Fitting a minibinder to a TonB-dependent receptor

A tyrosine stands out on one strand of the target, its polar hydroxyl set in a patch otherwise dominated by phenylalanine, leucine and methionine. The target is a TonB-dependent receptor from Acidobacteriota, possibly just one domain of it, and the binder is a two-helix protein of 64 residues. All structures and binding effects described here are computed, not measured.

Target sequence: MKVERPFSRGISLTAAYNYNREWTDGYFNDPDIYANKLTRIPAASPRHRMSAGVSYDLPFGRGRKFLSNLHPVLNAMIGGWITSHIYMWNSGSFLRFGQLIVNGDPVLDNPTRDKWFNTGAFTAPQGYTPRTNPYQYDGLTGPGYWNLDSTISKNFQLNERFRMEFRLETYNTTNSFMLSNPSVDVYSSLFGRSTNQANTGREMQYTLRLHF

Starting binder: GEKEKRVIELAIKFFKDFVKANRQIIEVIDSGSPDAGERIAKIIEEGAKAAAKYLKKMIEVLEE

Computed backbone of the complex, before any changes:
């Protein structure tokens, strides 16, 4: 589903939402190896995705809501700024487990980065013991992921011939820390823990263009 | 030409001042300081004065 508003009164808005119900038939989720059948399971892809974009002419300077009666040099400095923002979010991907023995319910009501699922529900198989776990559980996904990217720009028309364009692009504007998936390796000291950053810190790019 | 070269040099100085001011603003935001708004306003004020200087000079060069 997508909603789009054309640029009007200084604002342009888009939004989109996607609900993903993909399945794969090429996967043995359940431990019943005697069936010789591929079973349908949800794809690992995130169930929910959302994005939104907005562009906004900042209402400063001559003929605008704020600071409209400034000296001409100051008005040239303050007016004509445009900002835009792109937000994206998705729900967590389904966790996929290796060969384990299940002795209880692995789903927790209140997961934390230090204990994302009930690790006590699992033990390592001994020797060549067959697994008793499905490869993924409907109630076990990783953390969600979101990001905000932003841009601010302005054109300075210096005269009829010369135009100076300034642009600041910011990636991960909020400098947010996004958790990685927890370890699903029962042999790891990190089993059930999310210890890594899935994203990078804020990055900025400055651009100046002179057109003549 | 010579006019274009002078404008380019001034535009680069304008750009450097803007980058410096923005880096200072980011540092204040990341510090979590309770007076961040006041400090950011001061940085913007000083940055705008410097930028206006170079903008004015660029326009004067183009009007020669």
């Amino acid at each position: 589903m997508k909603v789009e508003r054309p640029f009007s009164r200084g604002i342009s808005l888009t939004a989109a939402y996607n609900y993903n119900r993909e399945w794969t038939d090429g996967y043995f989720n359940d431990p019943d190896i005697y069936a010789n059948k591929l079973t349908r399971i949800p794809a690992a892809s995130p169930r929910h995705r959302m994005s939104a974009g907005v562009s906004y002419d900042l209402p400063f300077g001559r003929g605008r809501k704020f600071l409209s009666n400034l000296h001409p040099v100051l008005n040239a400095m303050i007016g004509g700024w445009i900002t835009s923002h792109i937000y994206m979010w998705n729900s967590g991907s389904f966790l996929r487990f290796g060969q384990l023995i299940v002795n209880g319910d692995p789903v927790l009501d209140n997961p934390t980065r230090d204990k994302w699922f009930n690790t006590g529900a699992f033990t390592a198989p001994q020797g060549y013991t067959p697994r008793t776990n499905p490869y993924q559980y409907d109630g076990l996904t990783g953390p969600g992921y979101w990001n905000l990217d932003s841009t601010i720009s302005k054109n300075f028309q210096l005269n009829e011939r010369f135009r100076m364009e300034f642009r600041l692009e910011t990636y991960n504007t909020t400098n947010s820390f996004m958790l990685s998936n927890p370890s699903v390796d029962v042999y790891s000291s990190l089993f059930g823990r999310s210890t890594n950053q899935a994203n990078t810190g804020r990055e900025m790019q400055y651009t100046l263009r002179l057109h003549f | 030409g010579e006019k274009e070269k002078r404008v380019i040099e001034l535009a680069i100085k304008f750009f450097k001042d803007f980058v410096k001011a923005n880096r200072q603003i980011i540092e204040v935001i990341d510090s979590g300081s309770p007076d961040a708004g006041e400090r950011i306003a001061k940085i913007i004020e000083e940055g705008a004065k410097a930028a206006a200087k170079y903008l004015k000079k660029m326009i004067e060069v183009l009007e020669e």

Each variant is built on the reference, the best design so far, and compared with it. Replacements are always in the binder, and the residues they touch are the target's.

Q: In the first helix, I8 rests on the target's L210 and F212, while F15 lies across F166, Y206, T207 and L208. Would I8→T + F15→Y hurt the binder's grip?

A: Yes, predicted binding weakens, and the starting design remains the reference. T8 only grazes L210, and Y15 loses T207. Both replacements bring a hydroxyl to a largely nonpolar surface, a plausible cost, though their effects cannot be separated.

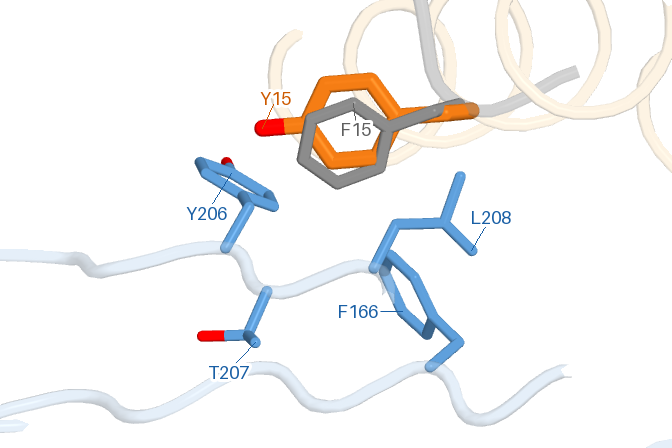
F15→Y beside F166, Y206, T207 and L208, with the old side chain gray, the new one orange and target residues blue. Only one of the repeated predictions is pictured each time, with dashes for its possible hydrogen bonds; the description keeps to bonds found in a majority of the models.

Q: N22, in the first helix, hydrogen-bonds to the target's Y206, and I59, in the second, brushes L158. Assume N22→F + I59→K is introduced. Is binding predicted to drop?

A: No, it is predicted to rise, and this variant becomes the reference. F22 gives up the hydrogen bond but keeps touching Y206 and reaches W81, I152, F166 and L168. K59 leans on L158, and the binder's F18 gains M77 and F156, although a few contacts elsewhere fade. Covering a hydrophobic patch with a ring is the likeliest benefit, but neither replacement is tested alone.

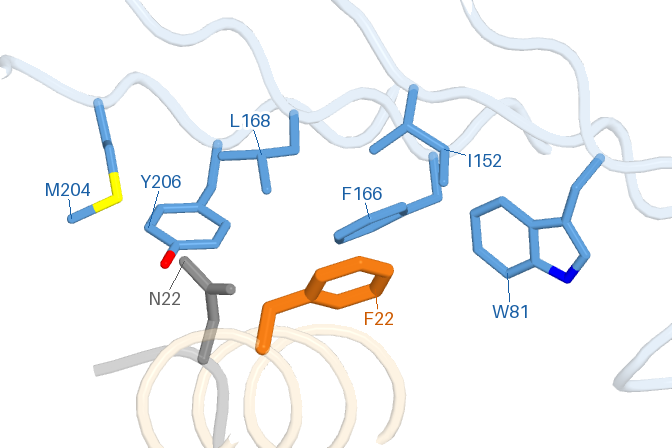
N22→F among the target's W81, I152, F166, L168 and Y206.

Q: Near the binder's two ends, E4 touches the target's F162 and F212, and L62 touches L158 and F162. Is binding better after E4→K + L62→A, or not?

A: Not better; the prediction is about unchanged, so the reference stays. K4 keeps both aromatic partners but puts a positive charge near the target's R161. A62 loses L158 while making a backbone hydrogen bond to N159. Small gains and losses may cancel.

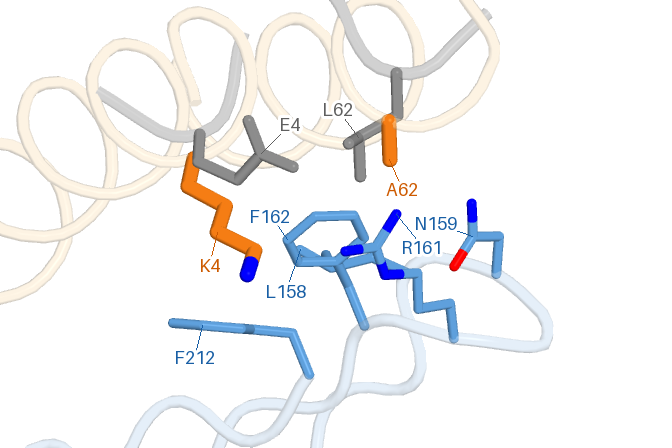
E4→K + L62→A near the target's L158, N159, R161, F162 and F212.

Q: On the second helix, A48 meets the target's M77 and L55 meets F156. Is A48→T + L55→F tolerated without loss of affinity?

A: Yes, with predicted affinity much the same, and neither is kept. T48 adds I78, while F55 adds M77, L158 and M164. There seems to be room for larger side chains here, but the wider contact brings no evident reward.

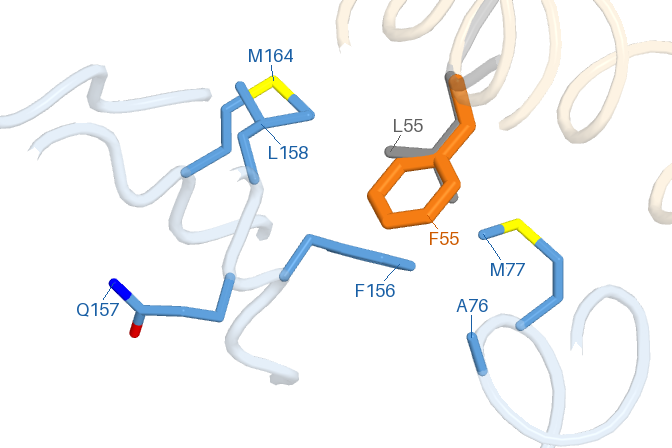
L55→F beside the target's M77, F156, L158 and M164.

Q: F18 contacts the target's M77, W81, F156 and F166, and F22, a helical turn away, covers W81, I152, F166, L168 and Y206. Does F18→Y + F22→A outperform the reference?

A: No, it is predicted to bind far worse and is dropped. A22 retains only Y206, and Y18 loses M77 and F156. A methyl group cannot cover what a phenyl ring does, which probably explains much of the loss, though the new hydroxyl at 18 may contribute.

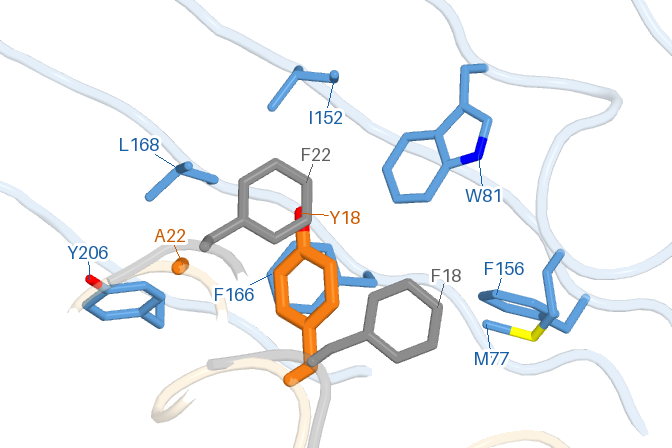
F18→Y + F22→A with the target's M77, W81, I152, F156, F166, L168 and Y206.

Q: E45 has no lasting target contact, while L62 sits against the target's L158 and F162. A quick check on E45→K + L62→I: gain, loss or wash?

A: A predicted wash, leaving the reference in place. K45 also stays clear of the target, and I62 keeps leucine's partners and adds N159. Exchanging one branched hydrophobic side chain for another seems to matter little here.

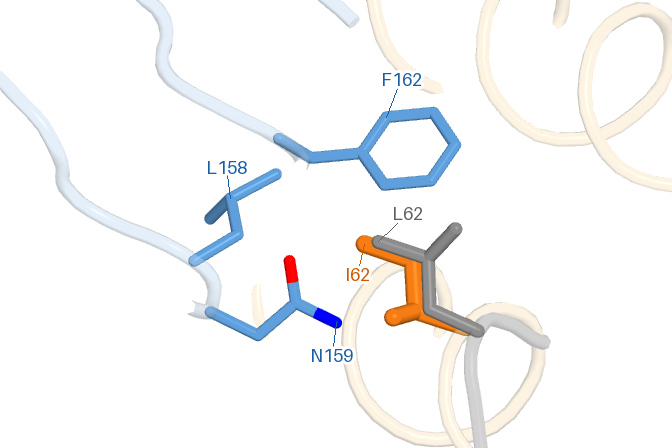
L62→I next to the target's L158, N159 and F162.

Q: V19 rests on the target's Y206, and M58, on the other helix, lies against L158 and M164. Would V19→M + M58→W hurt the binder's grip?

A: Yes, predicted binding is far weaker, and the variant is discarded. No reliable bound arrangement emerges, so there are no new contacts to interpret. Both side chains grow, and rigid tryptophan may not fit where flexible methionine does, but either replacement could be responsible.

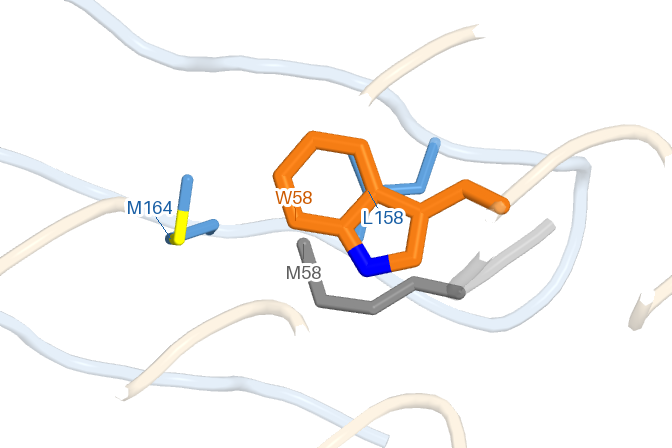
M58→W by the target's L158 and M164.

Q: In the first helix, F14 touches the target's M77, F156 and M164, and I26 touches M204. Assume F14→M + I26→T is introduced. Is binding predicted to drop?

A: No, it is predicted to stay roughly level, and the reference holds. M14 keeps the same partners, suggesting that a flexible nonpolar chain can stand in for the ring. T26 only skims R202 and M204, while new contacts from the binder's I8 and A11 to the target's L210 may offset losses elsewhere.

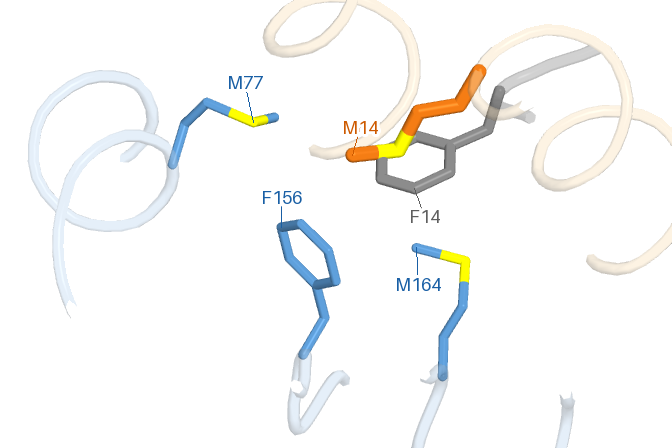
F14→M against the target's M77, F156 and M164.

Q: F18 lies among the target's M77, W81, F156 and F166, and A52, on the second helix, touches M77. Is binding better after F18→L + A52→G, or not?

A: Better, according to the prediction, and this variant is the new reference. L18 keeps F156 and F166, and G52 makes only faint contact with V73 and M77. Meanwhile the binder's F14 gains L208 and its L55 gains M77. Trimming the pair may let neighboring side chains settle closer, though neither replacement can be credited alone.

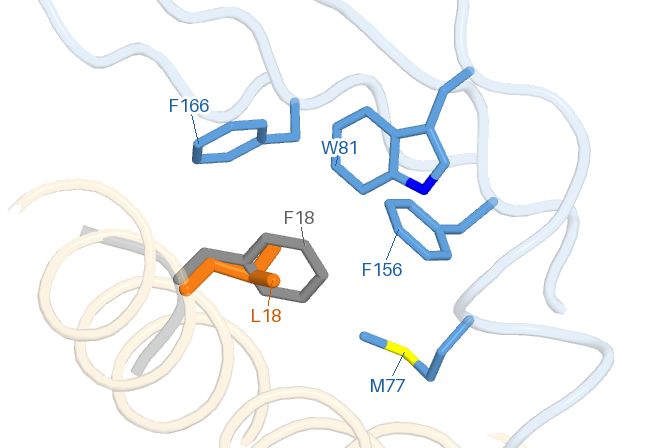
F18→L with the target's M77, W81, F156 and F166.

Q: R23, in the first helix, just brushes the target's Y206, and E60, in the second, has no steady partner on the target. Is R23→N + E60→Q tolerated without loss of affinity?

A: Yes, predicted affinity is about unchanged, and the reference stays. N23 packs against Y206 and hydrogen-bonds to it, including a backbone bond, while Q60 stays free. The binder's F14 loses L208. The new bonds may merely replace ones that water would supply.

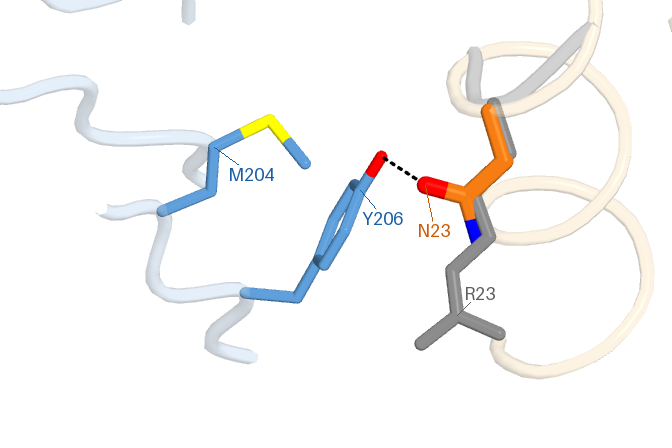
R23→N near the target's M204 and Y206.

Q: D17, in the first helix, makes no steady target contact, and R23 has its light touch on Y206. Does D17→E + R23→N outperform the reference?

A: No, they are predicted to perform alike, so neither replacement is adopted. N23 again bonds to Y206, and the binder's F14 again loses L208. E17 keeps the same charge and finds no partner, so little effect is expected from it.

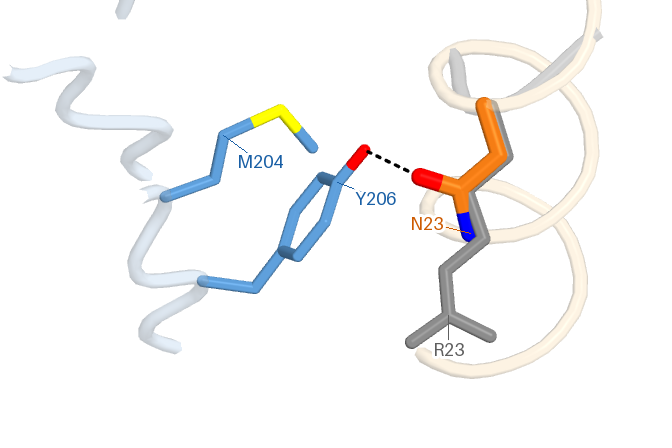
R23→N alongside the target's Y206 and M204.

Q: E63, at the end of the second helix, has no regular target contact, and R23 grazes Y206. What of R23→N + E63→N: gain, loss or wash?

A: A predicted wash, and the reference is retained. N23 hydrogen-bonds to Y206, this time without the backbone bond, and N63 only brushes N159. Even with no loss at the binder's F14, the polar contact shows no benefit.

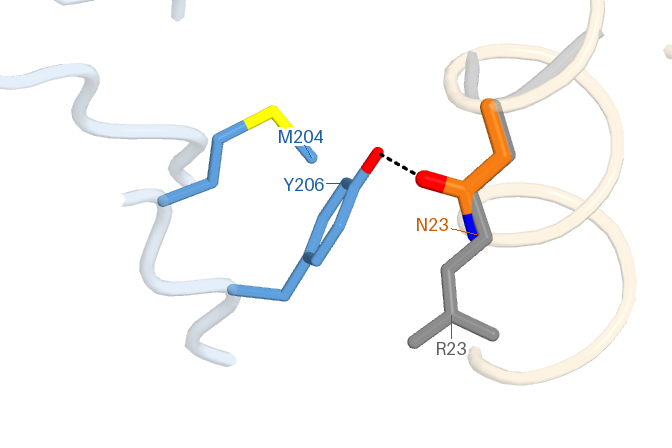
R23→N with the target's M204 and Y206.

Q: G37, early in the second helix, lies clear of the target, while R23 skims Y206. Would R23→N + G37→L hurt the binder's grip?

A: No, predicted binding holds steady, and the variant is set aside. N23 bonds to Y206, and the binder's F14 slips off L208. L37 finds no target partner, so its added hydrophobic surface apparently goes unused.

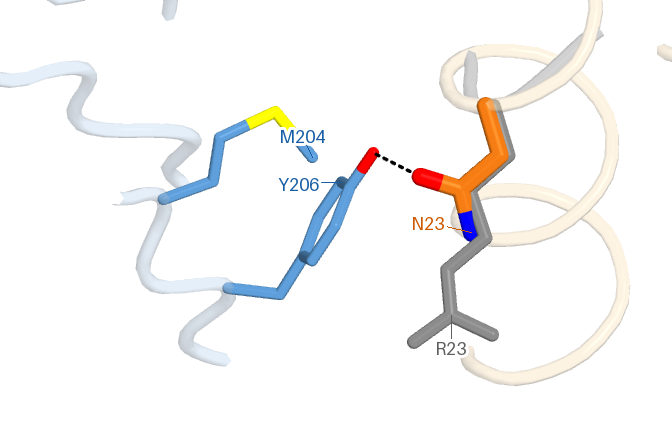
R23→N beside the target's M204 and Y206.

Q: K5, near the binder's start, has no stable target contact, and R23 sits lightly on Y206. Assume K5→R + R23→N is introduced. Is binding predicted to drop?

A: No, it is predicted to stay about level, and the reference stands. R5 preserves the charge and remains unengaged, while N23 bonds to Y206 once more. The same result with different companions suggests that R23→N itself is close to neutral.

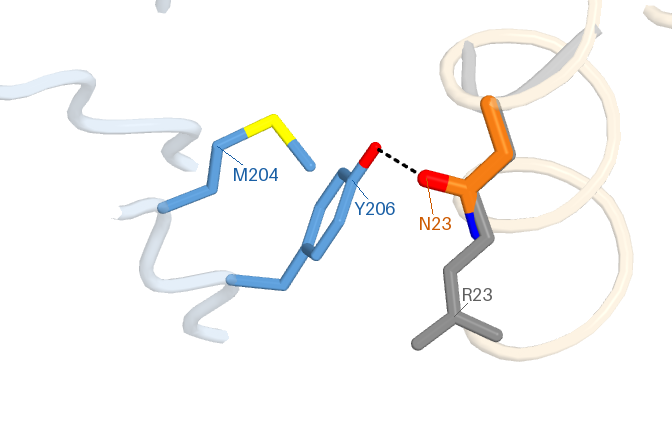
R23→N by the target's Y206 and M204.

Q: Neither S31, in the first helix, nor E63, in the second, steadily touches the target. Is binding better after S31→E + E63→N, or not?

A: Not better; predicted binding barely moves, and neither is carried forward. E31 and N63 both remain out of contact, so relocating a negative charge probably goes unnoticed by the target.

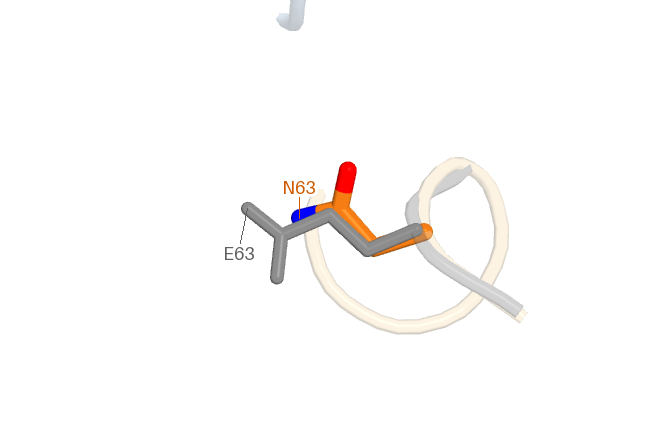
E63→N, with no target residue close enough to be drawn.

Q: F14 rests on the target's M77, F156, M164 and L208, and G52 sits lightly by V73 and M77. Is F14→Y + G52→S tolerated without loss of affinity?

A: No, predicted affinity falls sharply, and the reference is kept. Y14 loses L208, the binder's L18 loses F156, and S52 still only grazes V73 and M77. L208 is also lost in neutral variants, so that change seems insufficient as an explanation. Hydroxyls poorly accommodated in nonpolar surroundings are a likelier cause, at either position or both.

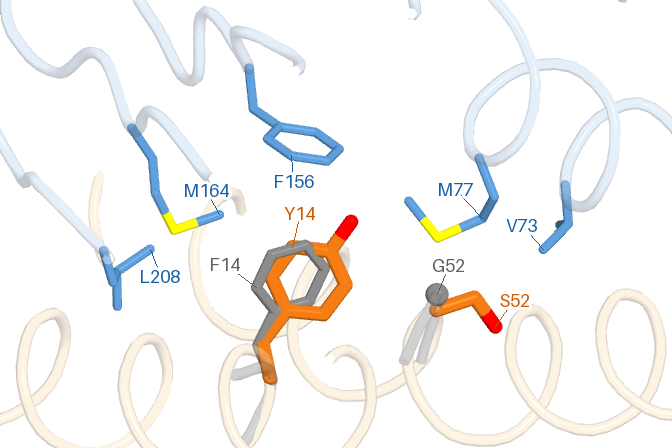
F14→Y + G52→S near the target's V73, M77, F156, M164 and L208.

The best design overall carries N22→F + I59→K and F18→L + A52→G. It is predicted to bind far better than the starting design, with a confidently modelled interface.

Final binder: GEKEKRVIELAIKFFKDLVKAFRQIIEVIDSGSPDAGERIAKIIEEGAKAAGKYLKKMKEVLEE

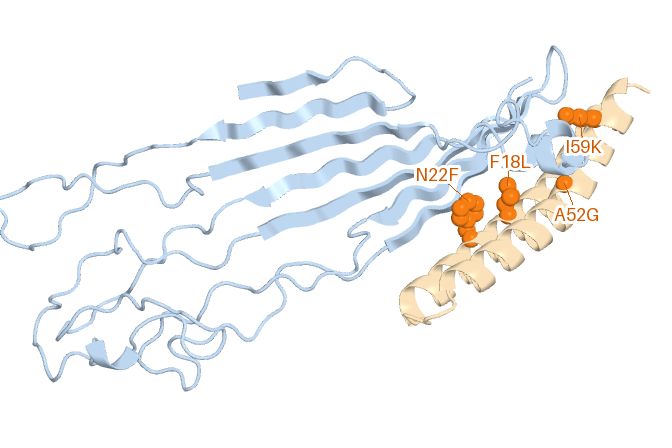
The whole final complex, with the target pale blue, the binder pale orange and side chains that differ from the start as orange spheres.

The predictions favor a broad nonpolar face against this target. On the binder's first helix, that means a large hydrophobic ring at 22 over the target's W81, I152, F166 and L168, phenylalanine at 15, phenylalanine or methionine at 14, and leucine at 18, paired with glycine at 52 on the second helix. The binder's V19 meets the target's Y206, while L55, M58 and L62 cover the region around M77, F156, L158 and F162, with some latitude at 55 and 62. The binder's D30 forms a salt bridge with the target's R202, though its value is untested.

Extra hydrogen bonds to Y206 and replacements away from the interface offer little predicted return. The predictions argue against tyrosine at 14, 15 or 18, threonine at 8, serine at 52, alanine at 22, and added bulk at 19 and 58, bearing in mind that each appears only as part of a pair.